# A nanobody against a DUF4240 domain-containing protein

The nanobody covers a surface of loops and helix segments on its target, a DUF4240 domain-containing protein from Pseudomonadota. Aromatic and aliphatic side chains form hydrophobic patches there, bordered by a loop that runs into an acidic helix and by the stretch near the C-terminus.

Target sequence: MKENEFWGIIDRSNDQDDFEKEILEYLCTLSTNSIIQFQNEFLSVMSCAHQFRLLEANFIISSYVSDDVFYSFRAWLISKGSEKYSKALEDPETIAEWLKTDEVENIYYSKISQLAETAFLANGENADNFFESIIYPEDPRMVIKWPESKEEFRRKYPKLVSKYWNQKLINELH

Starting nanobody (VHH, 113 residues): QVQLQESGGGLVQAGGSLRLSCAASGNTFSVDPMGWYRQAPGKEREFVAAIQFFGDTKYADSVKGRFTISRDNAKNTVYLQMNSLKPEDTAVYYCASIRLGYWGQGTQVTVSS

The predicted pose of the binder on its target:
């Protein structure tokens, strides 16, 4: 499966509340080999988004990051379609143009990274065959040099900081 | 998965000092606010100090002026400098990643009179 075919699948359902269900239903109609190729392309696109500028954007939007948080953020960004994904890679400030503040929590509910495995197993295959067939790309090395203040973040990402910045100290764990 | 490891606890006489450390591993780019909490025998866990990634701090009233929280972001390490220690400071001290919700194992601090 080529990248344009991958995006063709993502983009056909991108504007609906249940678009992940529609993608899953479509993947269930594919051969097990095509499902594997979809996952390989998803991981390739994930690796391309492994960039410090997107990690900085994730921090501003969500107030916290970890390896797992950043993985979920990038997966969610892919789920928003090729245009939004491509623009965000060029300039993370473009995320502020369409992401509503009351939708920020929805980032971490996306199942997009799990849909291919779900479809593969629904075809009567076992999980070992799925994972043995997946090609895991090496993530690009990031130079991690965090801005040292809100003002440095604001100068670099004025739209994101204006819209999402919420770094209050809390003394209670949840 | 973030892992937190406290160190620097021990036995000290009243009026003495200790420096606690908390090293984070398993996530090299965490910018989470970090905190110290303590639990004395028979008491509920209580807040001691917190530090934002950018250095803003918050202290419990009982430790203000005696304890100093700091962080070295390059090392993913948080410190608690404890001065003018009192027997009431005797507790297990826990490091925490506040927004992510991870806890360390705890380190014992005992202040003898």
């Amino acid at each position: 499966m080529k990248e344009n075919e991958f995006w063709g699948i993502i983009d056909r359902s991108n504007d609906q509340d249940d678009f992940e269900k529609e993608i899953l239903e479509y993947l269930c109609t594919l051969s097990t080999n095509s499902i594997i190729q979809f996952q390989n392309e998803f991981l390739s696109v994930m690796s391309c988004a492994h960039q410090f500028r997107l990690l900085e954007a994730n921090f501003i939007i969500s107030s916290y990051v970890s390896d797992d948080v950043f993985y979920s953020f990038r997966a969610w960004l892919i789920s928003k379609g090729s245009e939004k994904y491509s623009k965000a890679l060029e300039d993370p400030e473009t995320i502020a143009e369409w992401l509503k503040t009351d939708e920020v929590e929805n980032i971490y509910y996306s199942k997009i990274s799990q849909l291919a495995e779900t479809a593969f197993l629904a075809n009567g295959e076992n999980a070992d065959n799925f994972f043995e067939s997946i090609i895991y790309p090496e993530d690009p090395r990031m130079v991690i040099k965090w801005p040292e203040s809100k003002e440095e973040f604001r100068r670099k990402y004025p739209k994101l900081v204006s819209k999402y910045w919420n770094q209050k100290l809390i003394n209670e764990l949840h | 998965q973030v892992q937190l490891q406290e160190s620097g606890g021990g036995l000290v006489q009243a009026g003495g000092s200790l420096r606690l450390s908390c090293a984070a591993s398993g996530n090299t780019f965490s910018v989470d606010p970090m905190g110290w909490y303590r639990q004395a025998p028979g008491k509920e866990r209580e807040f001691v100090a917190a530090i934002q990634f950018f250095g803003d701090t918050k202290y419990a009233d009982s430790v203000k002026g005696r304890f100093t929280i700091s962080r070295d972001n390059a090392k993913n390490t948080v410190y608690l400098q404890m001065n003018s220690l009192k027997p009431e400071d005797t507790a297990v001290y826990y490091c925490a990643s506040i927004r992510l919700g991870y806890w360390g194992q705890g380190t014992q601090v005992t202040v003898s009179s």

Residues are numbered sequentially along each chain, not by an antibody scheme. At the start, the binder's CDR1 sets F29 among target L55, F70, M142 and I144. CDR2 brings F53 against target W146 and F54 against target F59, F153 and W165, while CDR3 lies over target Y64.

All structures and outcomes here are computed, so they are plausible predictions that no measurement has verified. Each mutant is compared with the parent sequence, the best design up to that point.

## 1. R99D

With R99D, the binder is predicted to hold the target less firmly. In the parent sequence, R99 of CDR3 rests against target S63 and Y64. The mutant cannot be placed reliably on the target, so its contacts are unknown. Aspartate may be too short to cover the tyrosine ring, and its negative charge may suit this acidic target poorly. R99 stays.

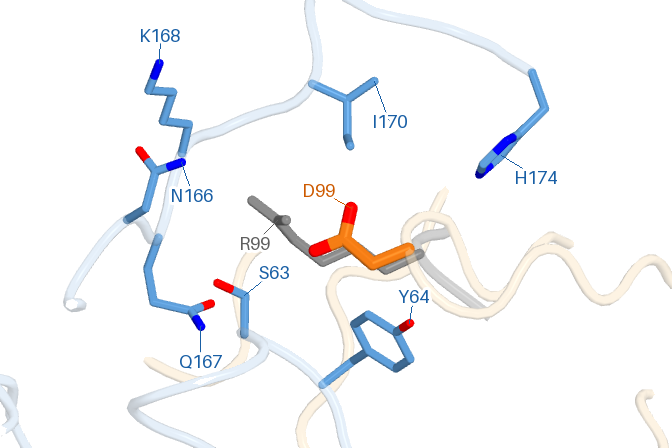
R99D near target S63, Y64 and K168, with the old side chain in gray, the new one in orange and target residues in blue. In every panel, a dashed line is a polar contact in that particular model; the text counts only contacts that most of the models share.

## 2. F29L+L100Y

If we introduce F29L+L100Y, we can expect much looser binding. Binder F29 fills the hydrophobic patch around target L55, F70, M142 and I144, and binder L100 in CDR3 lies against target Y64 and S66. No dependable binding arrangement emerges for the mutant. Leucine could underfill the first site and tyrosine could crowd the second, but the pair does not separate these effects. Neither mutation is kept.

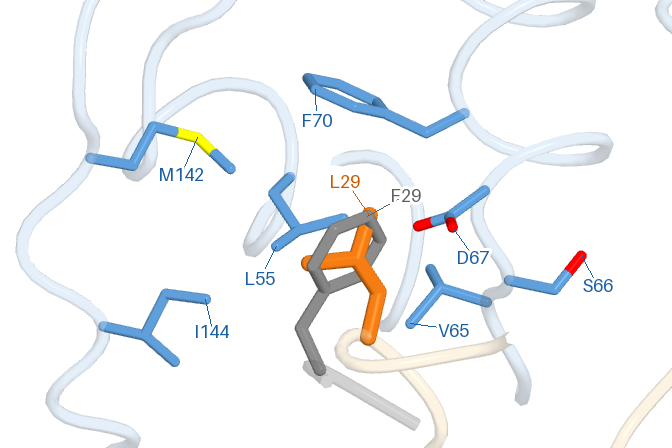
The F29L mutation of this pair, with target L55, F70, M142 and I144.

## 3. L100R

Per the model, L100R probably lowers affinity for the target sharply. It replaces the compact nonpolar side chain beside target Y64 and S66 with a long, charged one, and the mutant's position on the target becomes uncertain. A plausible reading is that this spot cannot accommodate arginine's length or charge, even though the target is acidic overall. The parent sequence is unchanged.

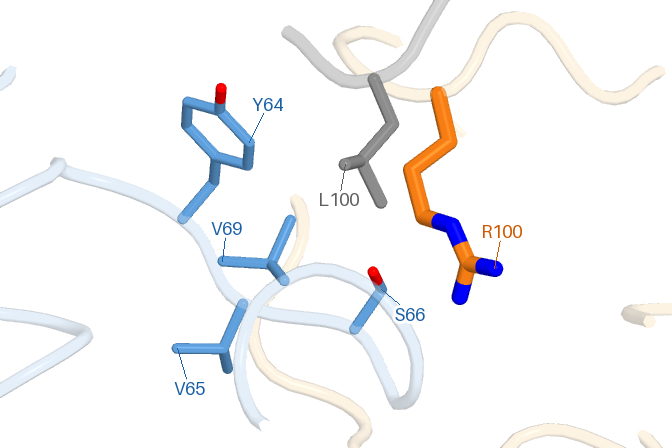
L100R beside target Y64, V65, S66 and V69.

## 4. N27Q

With N27Q, the modelled binder grips the target more firmly. N27 in CDR1 leans on target S66, whereas glutamine, longer by a methylene, lies against target D67 and hydrogen-bonds to its backbone.

The rest of the loop engages too. The backbones of binder T28 and F29 gain hydrogen bonds to target D67, and binder V31 pairs backbone to backbone with target V65. The benefit may come from this seating of CDR1 as much as from the glutamine itself. N27Q is carried forward.

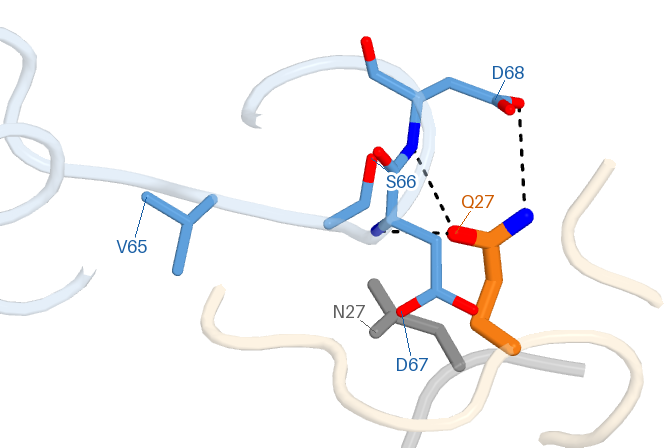
N27Q with target V65, S66, D67 and D68.

## 5. F29L

If we introduce F29L alone, the prediction is looser binding. Leucine still reaches target L55, S66, D67, M142 and I144, but loses the phenylalanine's contact with target F70. Hydrogen bonds to target D67 from the backbone of binder residue 29 and from binder T28 also disappear. An aromatic ring seems to fill this patch better and help hold the loop in place. F29 is retained.

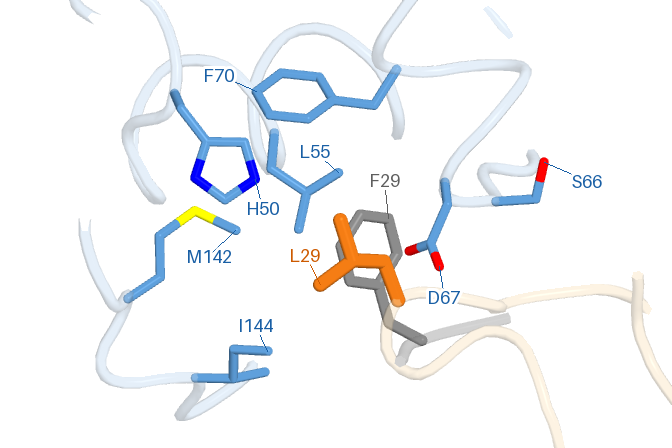
F29L among target L55, D67, F70, M142 and I144.

## 6. I98P

Per the model, I98P probably reduces affinity. In the current parent sequence, I98 of CDR3 has no consistent contact with the target. Proline meets target L173, and binder A50, Q52 and K58 come against target I170.

However, the backbones of binder T28 and F29 lose their hydrogen bonds to target D67, and binder Q52 leaves target L169. Proline restricts the backbone and may shift the binder, adding contacts on one side at the expense of CDR1. The mutation is dropped.

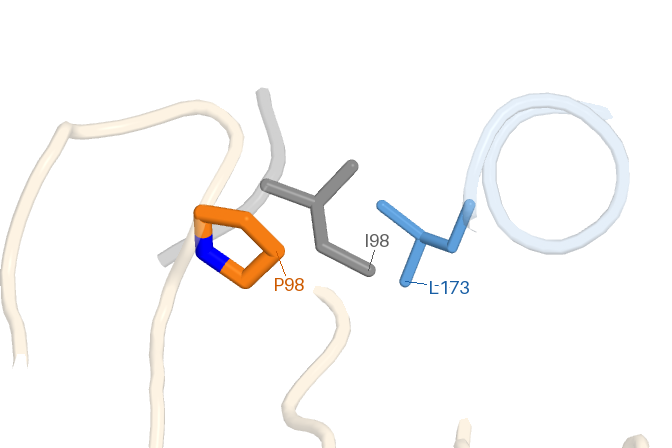
I98P next to target L173.

## 7. S30Y

With S30Y, the binder is expected to hold the target more tightly. S30 in CDR1 only grazes target V65 and S66, and the tyrosine likewise just brushes V65. Elsewhere, binder Q52 gains a contact with target I170. These small changes do not clearly explain the improvement. S30Y joins N27Q in the parent sequence.

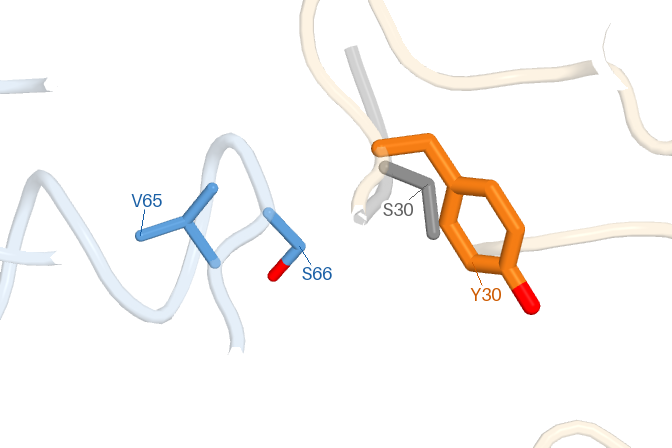
S30Y near target V65 and S66.

## 8. D56Y

If we introduce D56Y, the model shows far looser binding. D56 in CDR2 makes only glancing contact with target I170, and the tyrosine finds no lasting partner. Binder Q52 also loses target I170, and binder F54 loses target S149. Aspartate may support the shape of the CDR2 turn in a way that a bulky ring cannot, though the contacts alone hardly account for so large a loss. D56 stays.

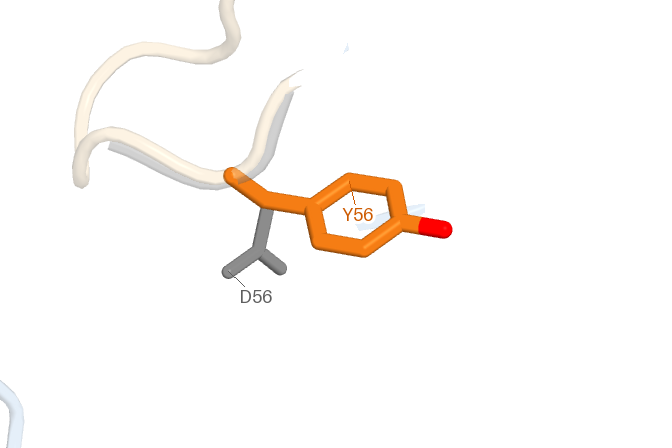
D56Y, with the old binder laid onto the new pose and no target residue close enough to draw.

## 9. V31F

Per the model, V31F probably weakens binding. Both side chains sit against target F59, V65 and W146, and both versions of this CDR1 residue keep the backbone hydrogen bond with target V65. The contacts therefore do not explain the result. One possibility is that valine already fills the space, so a ring adds strain without finding new partners. V31 is kept.

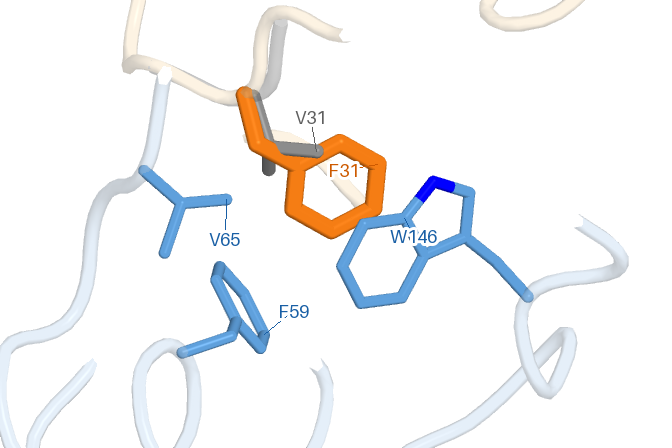
V31F against target F59, V65 and W146.

## 10. F53I+I98V

With F53I+I98V, the binder's predicted hold on the target loosens. Binder F53 touches target F59 and W146, while isoleucine keeps only F59. In CDR3, the shorter V98 meets target I170 in place of L173. Binder Q27 gains a hydrogen bond to target D68, and binder Q52 trades target I170 for contact with Q167 and a hydrogen bond to the K168 backbone.

Losing the aromatic contact with target W146 could outweigh these gains, but neither mutation is tested alone. Both are discarded.

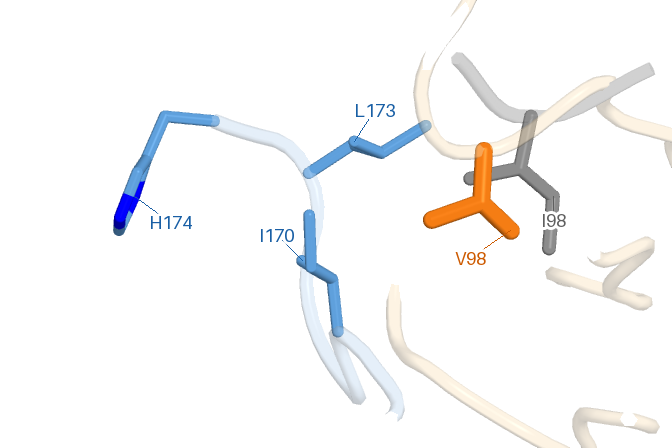
The I98V mutation of this pair, with target I170, L173 and H174.

## 11. P33E

If we introduce P33E, we can expect tighter binding. P33, at the end of CDR1, only skims target S63, L169 and L173. Glutamate extends along target L169 and I170 and hydrogen-bonds to the I170 backbone. Binder R99 also gains target I170, while binder Q52 exchanges that residue for target Q167.

Glutamate probably suits this stretch because its methylenes can lie against nonpolar side chains while its carboxylate accepts a bond from a backbone amide. P33E enters the parent sequence.

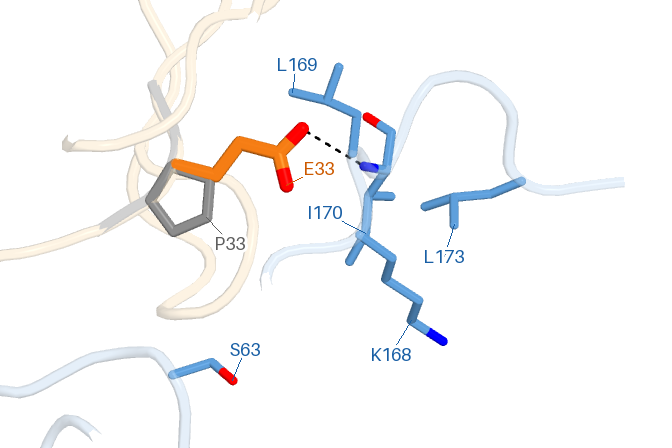
P33E with target S63, L169, I170 and L173.

## 12. T57K

Per the model, T57K probably leaves affinity about the same. Threonine and lysine at this CDR2 position both make marginal contact with target L169. Framework residue Y37 of the binder picks up target L173, with no clear benefit. Position 57 appears peripheral enough to tolerate a longer, charged side chain. The parent sequence keeps T57.

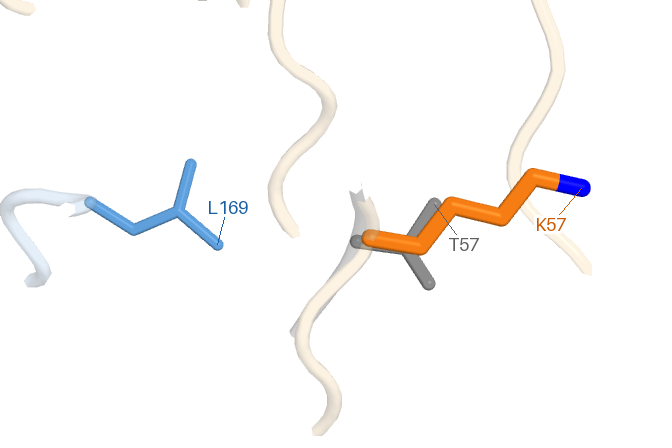
T57K near target L169.

## 13. F54Y

With F54Y, the binder is predicted to hold the target about as firmly as before. Binder F54 lies against target E148, S149, F153 and W165. Tyrosine keeps E148, S149 and F153, exchanges W165 for target F59, and hydrogen-bonds to the backbone of target P147. The new bond may merely repay the cost of removing the hydroxyl from water. F54 remains.

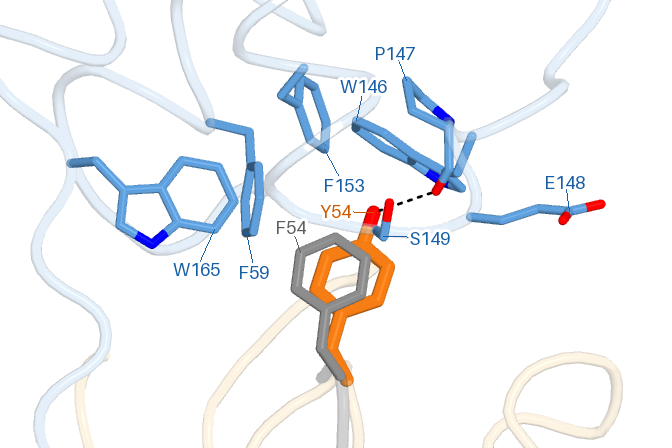
F54Y among target F59, P147, E148, S149, F153 and W165.

## 14. R99W

If we introduce R99W, computed binding stays roughly steady. Binder R99 now contacts target S63, Y64 and I170 and hydrogen-bonds to the K168 backbone. Tryptophan keeps only Y64 of these and adds target E172. Binder E33 loses target L169 and its bond to I170, and binder Q52 loses target Q167.

The broad indole may make up for those losses. Together with R99D, this suggests that a large side chain over target Y64 can serve without a positive charge. R99W is not adopted.

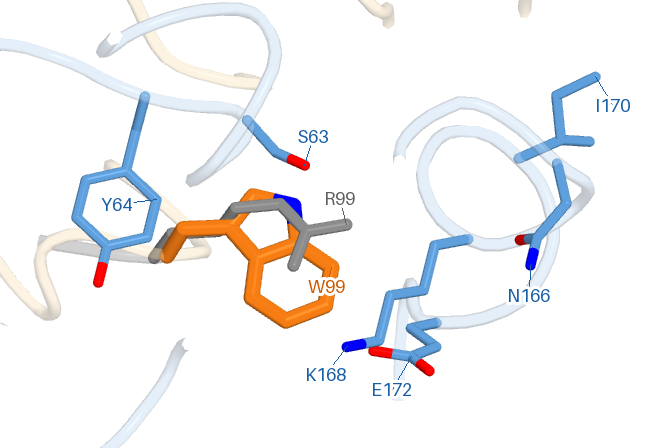
R99W with target S63, Y64, K168, I170 and E172.

## 15. F29Y+Q52G

Per the model, F29Y+Q52G probably boosts affinity for the target. Y29 preserves the ring's contacts with target L55, S66, D67, F70 and M142, along with the backbone hydrogen bonds to D67, and adds a hydrogen bond to target H50. In CDR2, glycine gives up the glutamine's contact with target Q167 and scarcely reaches L169. Binder D56 now rests on target L169, and binder Q27 bonds to target D68.

The tyrosine hydroxyl may satisfy a polar partner at the rim of the patch, and glycine may let CDR2 settle closer. Neither can be credited separately, and both are carried forward.

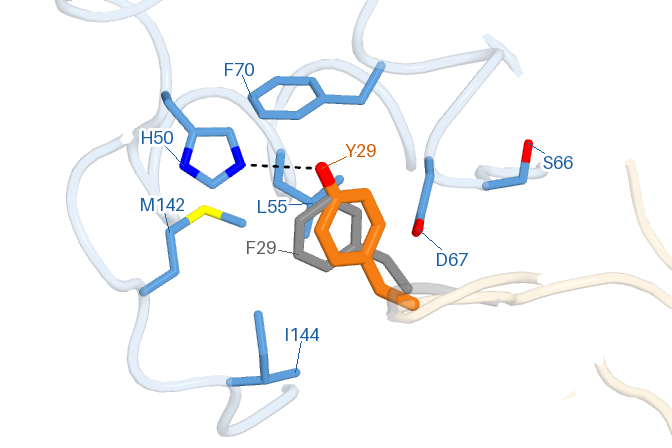
The F29Y mutation of this pair, with target H50, L55, D67, F70 and M142.

## 16. Q27N

With Q27N, the modelled binder holds the target about equally well. Binder Q27 lies along target S66 and D67, with hydrogen bonds to S66, D68 and the backbones of D67 and D68. Asparagine retains only the D67 contact and backbone bond. Binder Q1 and T28 lose bonds to target D68 and D67, respectively. Binder Y29 trades target S66 for I144, and binder L100 gains target S66.

Glutamine's earlier advantage thus seems to depend on context, perhaps because the intervening mutations now help seat CDR1. Q27 stays.

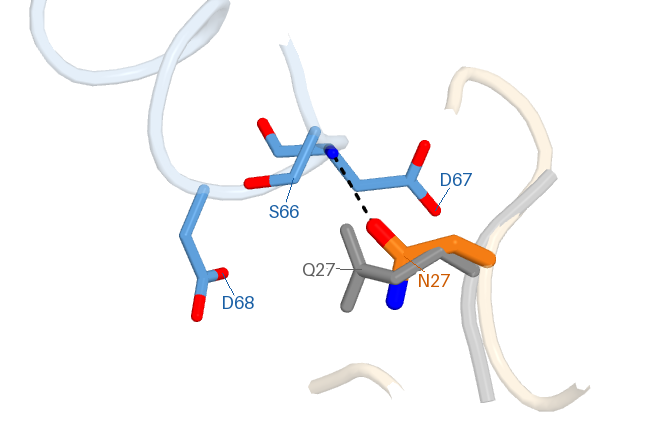
Q27N beside target S66, D67 and D68.

## 17. D32T

If we introduce D32T, the prediction is much looser binding. D32 in CDR1 sits against target Y64, which threonine hardly reaches. Binder I98 loses target L173, although binder R45 gains it and binder Y29 gains target I144. The drop is larger than these changes would suggest. Aspartate may help organize the binder's loops around target Y64, a role that neutral, branched threonine might not fill. D32 is retained.

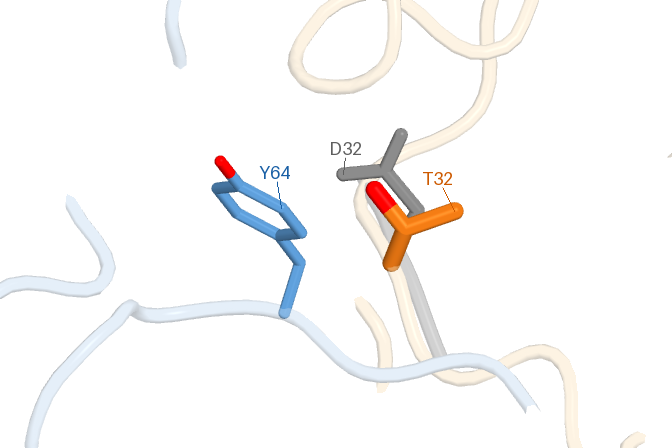
D32T next to target Y64.

## The resulting design

The best design is N27Q+F29Y+S30Y+P33E+Q52G, the parent sequence established by mutant 15. It is predicted to bind far better than the starting nanobody, and its interface is modelled with confidence.

Final sequence: QVQLQESGGGLVQAGGSLRLSCAASGQTYYVDEMGWYRQAPGKEREFVAAIGFFGDTKYADSVKGRFTISRDNAKNTVYLQMNSLKPEDTAVYYCASIRLGYWGQGTQVTVSS

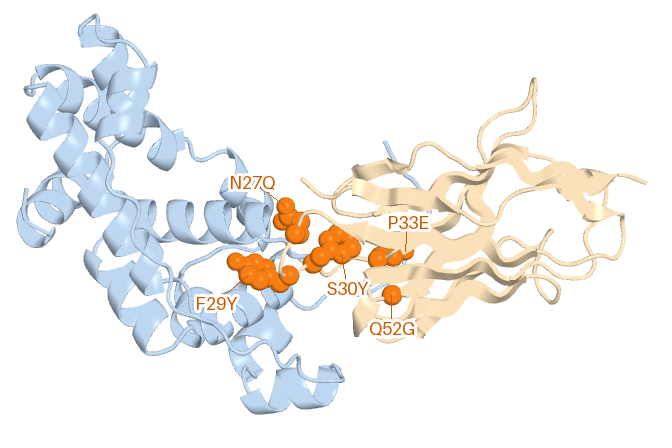
The whole final complex, with the target in pale blue, the binder in pale orange and the side chains that differ from the start as orange spheres.

## What this target wants from a binder

The predictions favor a CDR1 whose backbone hydrogen-bonds to target V65 and D67. Binder position 29 does best with an aromatic ring against target L55, F70 and M142, and tyrosine there also reaches target H50, although its benefit is seen only together with G52. Glutamine at binder position 27 bonds along target S66 to D68, but asparagine does about as well in the final background. Valine is preferred to phenylalanine at 31, and tyrosine to serine at 30, for reasons the contacts leave open.

Around target Y64, the model favors binder D32, L100 and a large side chain at 99, either arginine or tryptophan. Along target L169 to L173, it favors a glutamate at binder position 33 that reaches the backbone, with binder I98, Y37 and W103 covering target L173. In CDR2, the best design keeps F53 on target W146 and F54 by target F153, where tyrosine serves about equally well.

The largest predicted losses come from D32T, D56Y, L100R and F29L+L100Y, so even aspartates with little direct contact are worth preserving. The predictions also argue against F29L, V31F, I98P, R99D and F53I+I98V. Extra contacts alone are a poor guide, particularly when they cost CDR1 its hydrogen bonds to target D67.